A binder for the transcription elongation factor GreA/GreB C-terminal domain-containing protein faces a mixed surface. Greasy and aromatic side chains, which prefer to be buried, lie beside arginines and aspartates, which need water or polar partners. How should a small helical protein cover such a patch?

Target sequence: MSRAFTKERDDAPQPEPVLRKRVEELPARPDDLRVVGPGAHVVVEGVDAEPRTFTIAGYDETDLAAQRIGIDSPLAQALLGKRAGNRVVWHRPAGDRTLRIARVEYD

Starting binder, 84 residues: QSKLEVYEEVLKKFEDLEKKYKEDPSGVEKPIEILKLMVIVYDLDDELYNLLNELNKVRENPKEFEKIAKKIKKLVKEAIKKLQ

Modelled complex:
């Protein structure tokens, strides 16, 4: 356990225009490491014909070449809080789609 | 990021892909896959996903590539207009 979560206040004001690069907080990683949260590497079935692996990144940090999806993306929102082994109903304009979370891992 | 902003990004990336195609037709497979992931991750129109798959299949035929590319741009521009 690290004292990093006993966060010292940032005494220097941080300008709003650099918010994305200066945001020091994401939602906490779940205590149960089978649950999808920030930083998770998630293997998902049902997205297309083959399983896909995504890493849950921060706000506006989608980088699809690196298989990272921002926590604010529709897919990440559908997966957050779900557990390895769960089936997830993902609501889409064309109708509901069932996904399966095959694996959740953290570094 | 709103769906409007995502479709605008898709259009920009697709135009870059068209430029790359003129210089290196074999090099567009990765950009096409990135666009397909955008459709999935941002819950965009499933028809766009299908057209991107078809585009990938015709990479070696410039006339067919251009034909499907026009369909893709039309679909994306219509989506942008509808969301404005």
């Amino acid at each position: 356990m690290s004292r990093a979560f006993t966060k010292e206040r940032d005494d220097a004001p941080q300008p709003e225009p650099v918010l994305r690069k200066r945001v020091e907080e994401l939602p906490a990683r779940p205590d149960d490491l089978r649950v999808v949260g920030p930083g998770a590497h998630v293997v998902v079935e049902g997205v297309d014909a083959e399983p896909r692996t995504f890493t849950i990144a921060g706000y506006d940090e989608t980088d699809l070449a690196a298989q990272r999806i921002g926590i604010d993306s529709p897919l990440a929102q559908a997966l957050l809080g779900k557990r390895a082994g769960n089936r997830v109903v993902w609501h889409r304009p064309a109708g509901d789609r069932t996904l399966r979370i095959a694996r959740v891992e953290y570094d | 990021q709103s769906k409007l902003e995502v479709y605008e990004e898709v259009l920009k990336k697709f135009e870059d892909l068209e430029k790359k195609y003129k210089e290196d037709p074999s090099g567009v497979e990765k950009p096409i896959e990135i666009l397909k992931l955008m459709v999935i991750v941002y819950d965009l129109d499933d028809e766009l996903y299908n057209l991107l798959n078809e585009l990938n299949k015709v990479r070696e035929n410039p006339k067919e590539f251009e034909k499907i590319a026009k369909k893709i741009k039309k679909l994306v521009k219509e989506a942008i207009k509808k969301l404005q």

All structures and binding effects described here are computed predictions, not laboratory measurements. Each variant mutates the reference, the best binder so far.

## Variant 1: I40Y

What does I40Y do in the binder's second helix?

Result: Computed binding goes up. Isoleucine touches only target V47, while tyrosine also reaches W90 and R97, so broader packing probably helps. The backbone of binder Q1 also gains hydrogen bonds to target D60 and D72. I40Y enters the reference.

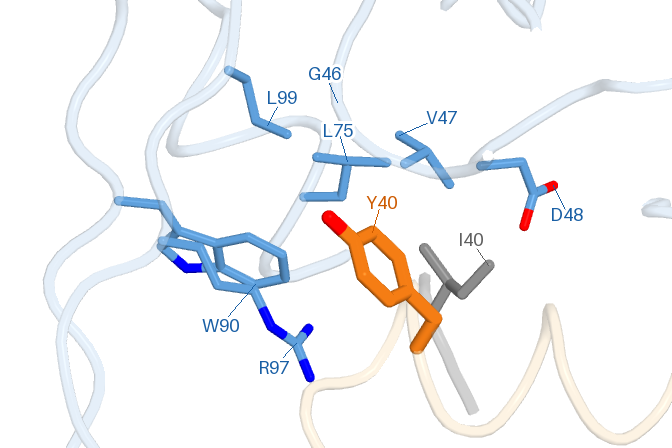
I40Y near target V47, W90 and R97, with the old side chain gray, the new one orange and target residues blue. Each close-up shows one of several predicted models, with close polar atoms joined by dashes; the text counts only contacts that most of the models share.

## Variant 2: L37N

How does L37N fare, one helical turn earlier?

Result: The calculation strongly disfavors it. Leucine rests against target R52 and L64; with asparagine, no reliable bound arrangement emerges. A short polar amide is presumably a poor substitute for that hydrocarbon surface.

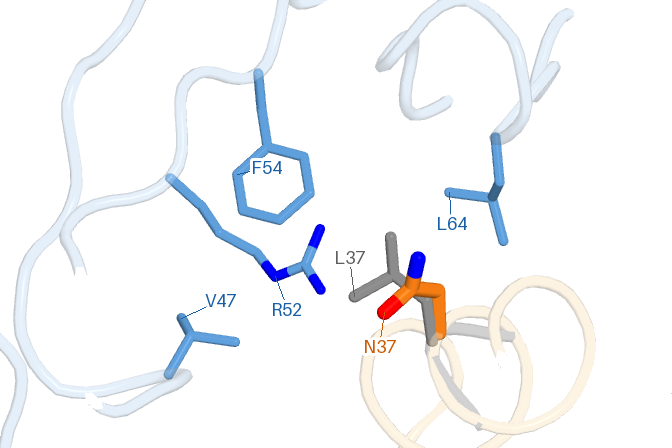
L37N laid onto the reference pose, near target R52, F54 and L64.

## Variant 3: V41L

What follows from V41L, which adds one carbon in the second helix?

Result: Computed binding falls sharply. Valine nestles against target I69 and L75, and its backbone hydrogen-bonds to that of L75. The leucine variant cannot be placed with confidence, which suggests there is little spare room.

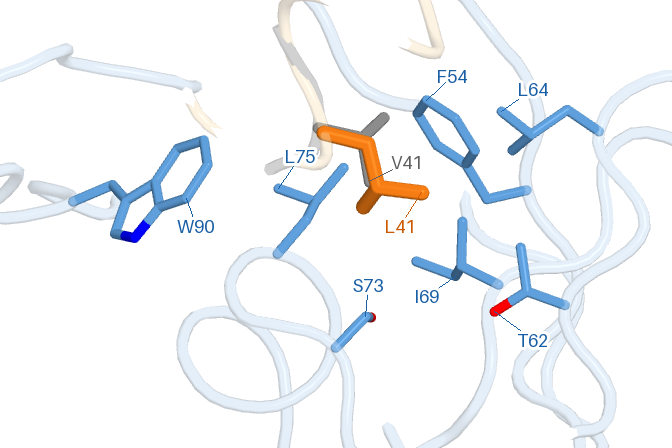
V41L beside target I69 and L75.

## Variant 4: D46K

What happens when D46K reverses a charge in the third helix?

Result: It is heavily disfavored by the calculation. Aspartate forms salt bridges with target R92 and R97, whereas lysine finds no lasting partner. Attraction has likely given way to repulsion.

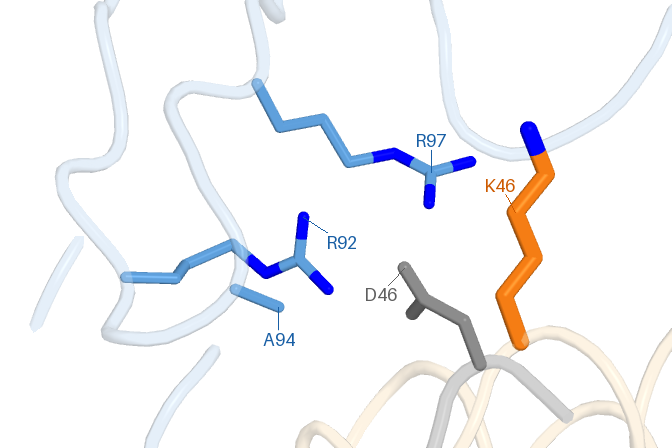
D46K near target R92 and R97.

## Variant 5: Y42L

How does Y42L play out at the end of the second helix?

Result: Computed binding goes down. Tyrosine hydrogen-bonds to target T62 and lies against T62, S73 and P74. Leucine, lacking both ring and hydroxyl, only grazes S73 and P74.

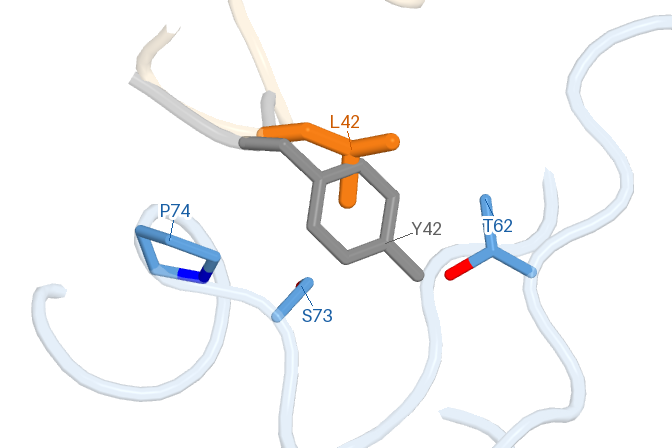
Y42L with target T62, S73 and P74.

## Variant 6: D43G

What does D43G do to the loop after the second helix?

Result: The calculation disfavors it. Aspartate sits against target P74, W90 and R92, forming a salt bridge with the arginine. Glycine merely brushes W90, R92 and A94, and the binder shifts, as though an anchor has been lifted.

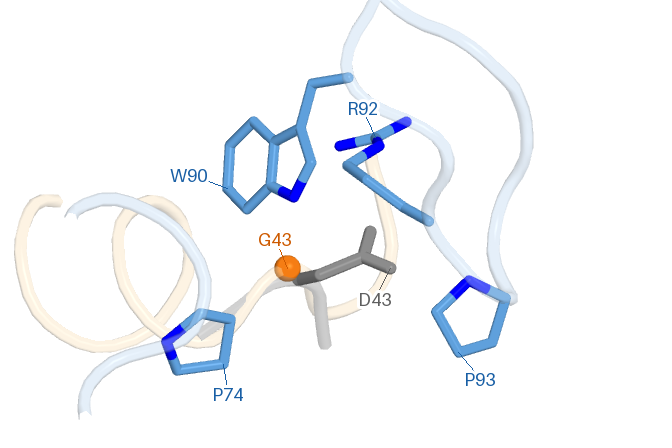
D43G near target P74, W90 and R92.

## Variant 7: L37K

Where does L37K, a long, charged substitution, leave the binder?

Result: Computed binding drops. Lysine keeps leucine's contact with target L64 but loses R52. Its hydrocarbon stem may partly stand in for leucine, while its positive tip is an awkward neighbor for arginine.

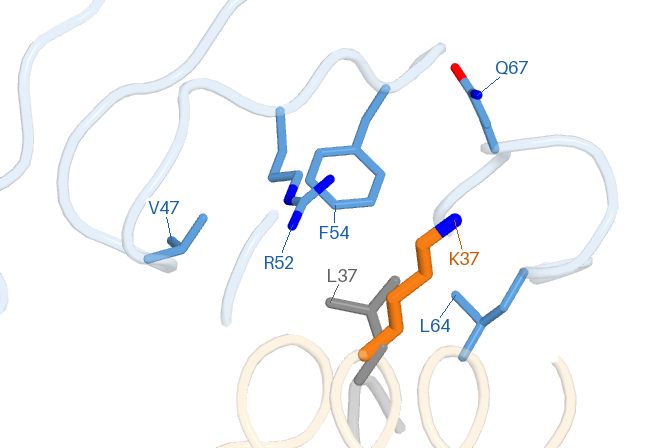
L37K among target R52, F54 and L64.

## Variant 8: D46L

What comes of D46L, which swaps charge for hydrocarbon?

Result: Computed binding goes down steeply. Leucine touches target R97 but cannot replace aspartate's salt bridges to R92 and R97. Together with D46K, this points to a need for negative charge.

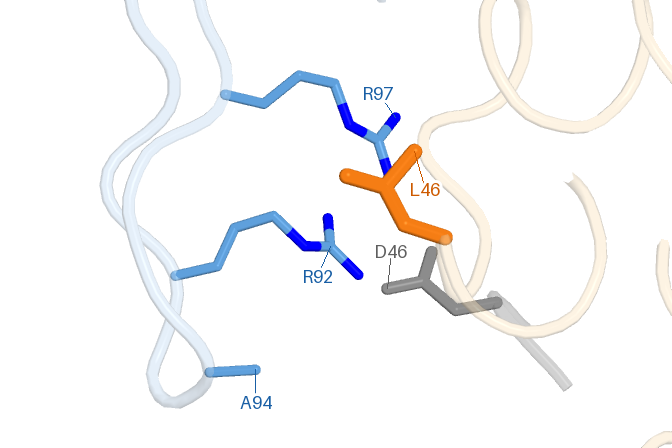
D46L facing target R92 and R97.

## Variant 9: L37F

How does the aromatic ring of L37F fare?

Result: It is strongly disfavored by the calculation. Where leucine meets target R52 and L64, phenylalanine yields no trustworthy pose. Both are hydrophobic, so size or shape is the likely problem.

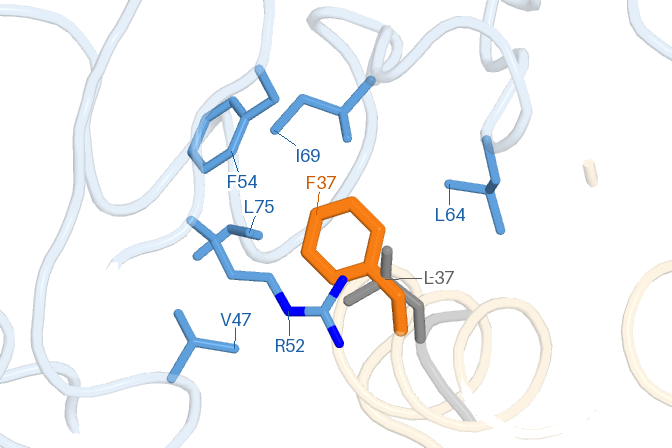
L37F near target R52, F54 and L64.

## Variant 10: K36R

What changes when K36R exchanges one positive side chain for another in the second helix?

Result: The calculation favors it. Lysine has no stable contact, but arginine forms a salt bridge with target D48. Its broad guanidinium group apparently gains more there than it loses by approaching the like-charged target R52. The reference now carries K36R + I40Y.

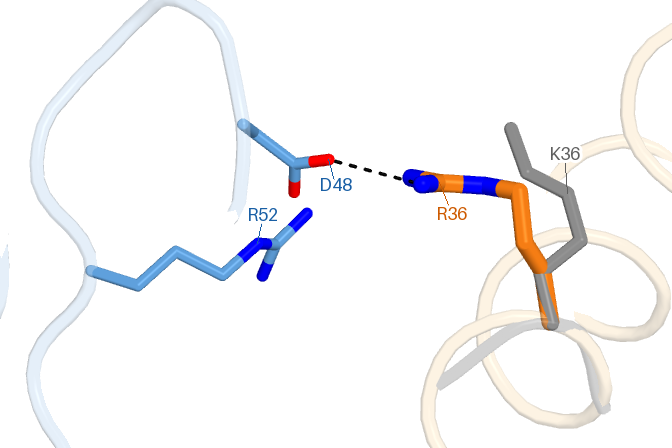
K36R with target D48 and R52.

## Variant 11: Y40I

With binder R36 in place, what does restoring isoleucine through Y40I do?

Result: Computed binding declines. Contact with target V47 remains, but W90 and R97 are lost, as is the salt bridge from binder D46 to target R97. Tyrosine may help position that arginine.

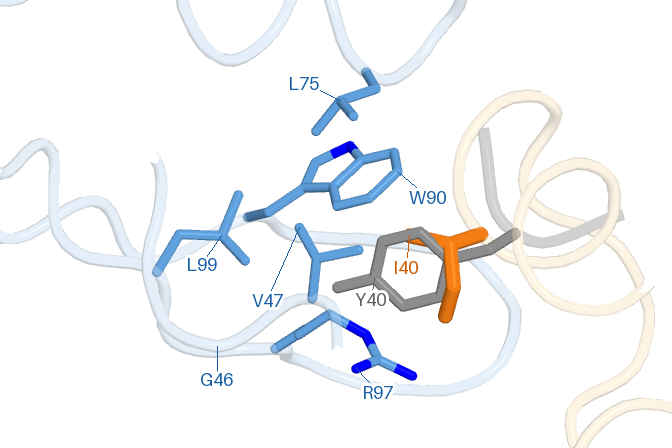
Y40I beside target V47, W90 and R97.

## Variant 12: Y42L

How does Y42L behave in the updated reference?

Result: It is again disfavored by the calculation. Leucine gives up tyrosine's hydrogen bond and packing with target T62 and skims S73 and P74. Contacts gained elsewhere, including binder V41 with target F54, do not appear to compensate.

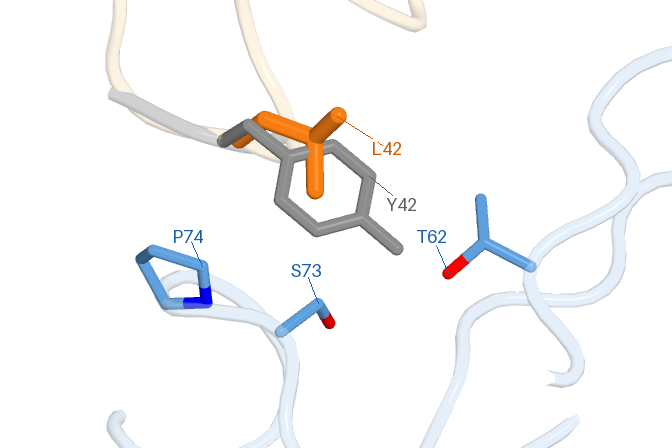
Y42L near target T62, S73 and P74.

## Variant 13: K3E

What is the effect of K3E, a charge reversal in the first helix?

Result: Computed binding is essentially unchanged. Neither lysine nor glutamate has a persistent contact with the target, which fits the indifference. The reference keeps lysine.

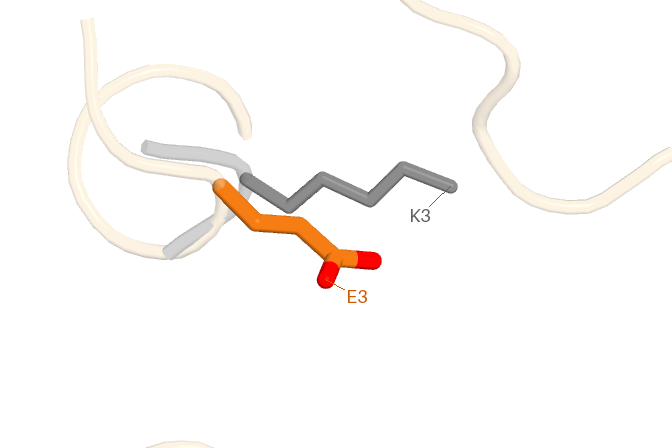
K3E, with no target residue close enough to draw.

## Variant 14: D43G

What does D43G do alongside binder R36?

Result: Computed binding goes down once more. The salt bridge to target R92 disappears and the loop's packing fades to glancing contact. Neighboring binder Y42 also lets go of target T62, suggesting that the aspartate supports the residues around it.

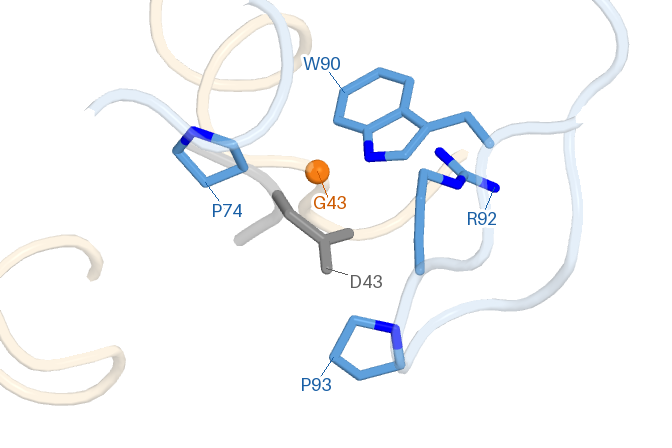
D43G beside target P74, W90 and R92.

## Variant 15: D43L

How does D43L, a nonpolar side chain of similar size, compare?

Result: The calculation disfavors it by a wide margin. Leucine keeps none of aspartate's hold on target P74, W90 and R92, and binder Y40 loses target W90 and R97. Filling the space seems no substitute for the charge.

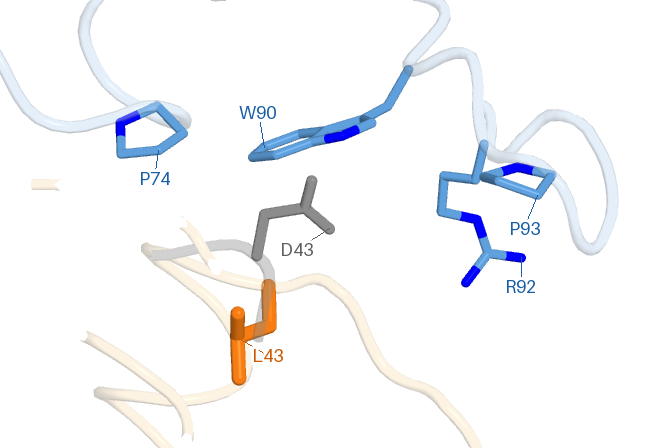
D43L near target P74, W90 and R92.

## Variant 16: Y40F

What happens when Y40F removes only the hydroxyl?

Result: Computed binding decreases. Phenylalanine retains target V47, W90 and R97 and adds L75, but binder D46 loses its salt bridge to target R97. The hydroxyl may help organize this polar edge, though no hydrogen bond from it is identified.

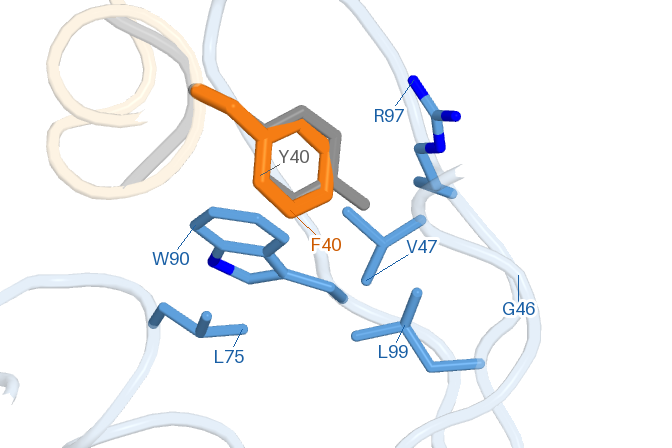
Y40F among target V47, L75, W90 and R97.

## Variant 17: L37F

How does L37F fare with binder R36 next door?

Result: Computed binding plunges. Leucine here touches only target R52, while phenylalanine also meets V47, F54, L64 and L75. These added contacts do not explain the loss, though crowding could.

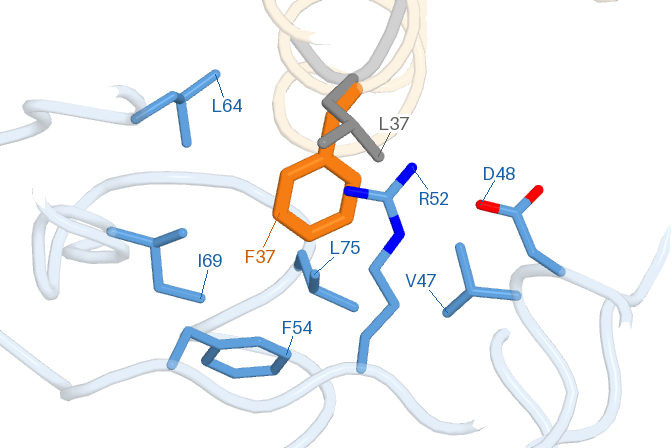
L37F with target V47, R52, F54, L64 and L75.

## Variant 18: Y40W

What does the larger ring system of Y40W bring?

Result: It is sharply disfavored by the calculation. Tryptophan keeps tyrosine's partners and adds target L75 and L99, while binder E33 ends up near the like-charged target D48. Excess bulk may disturb the fit, but the contacts leave the cause uncertain.

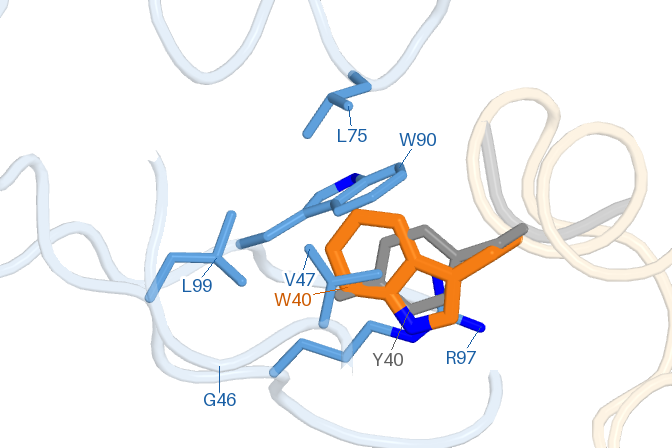
Y40W among target V47, L75, W90, R97 and L99.

## What the target asks of a binder

The best design is K36R + I40Y. Its computed binding is far better than that of the starting binder, and its interface is predicted with confidence.

Final sequence: QSKLEVYEEVLKKFEDLEKKYKEDPSGVEKPIEILRLMVYVYDLDDELYNLLNELNKVRENPKEFEKIAKKIKKLVKEAIKKLQ

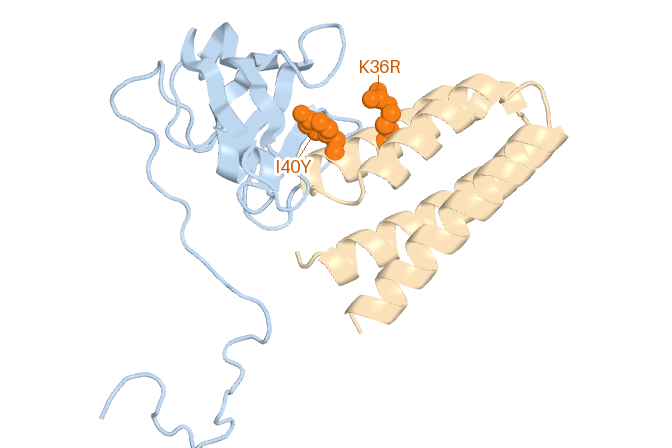
The final complex, with the target pale blue, the binder pale orange and the mutated side chains as orange spheres.

The predictions favor an interface carried by the binder's second helix and the residues just beyond it. Modest aliphatic side chains suit binder L37, beside target R52, and binder V41, against target I69 and L75. Tyrosine is preferred at binder position 40, spanning target V47, W90 and R97, and at position 42, where it hydrogen-bonds to target T62.

Charges do best opposite their complements: binder D43 at target R92, binder D46 at target R92 and R97, and binder R36 at target D48. Binder E33 also pairs with target R52, and binder Y49 hydrogen-bonds to target D48, though neither is tested by mutation.

The calculations argue against removing either aspartate, replacing either tyrosine, putting a polar or charged group at binder position 37, or adding bulk at 37, 41 or beyond tyrosine at 40. On this surface, touching more of the target does not by itself raise predicted binding; shape and charge have to match.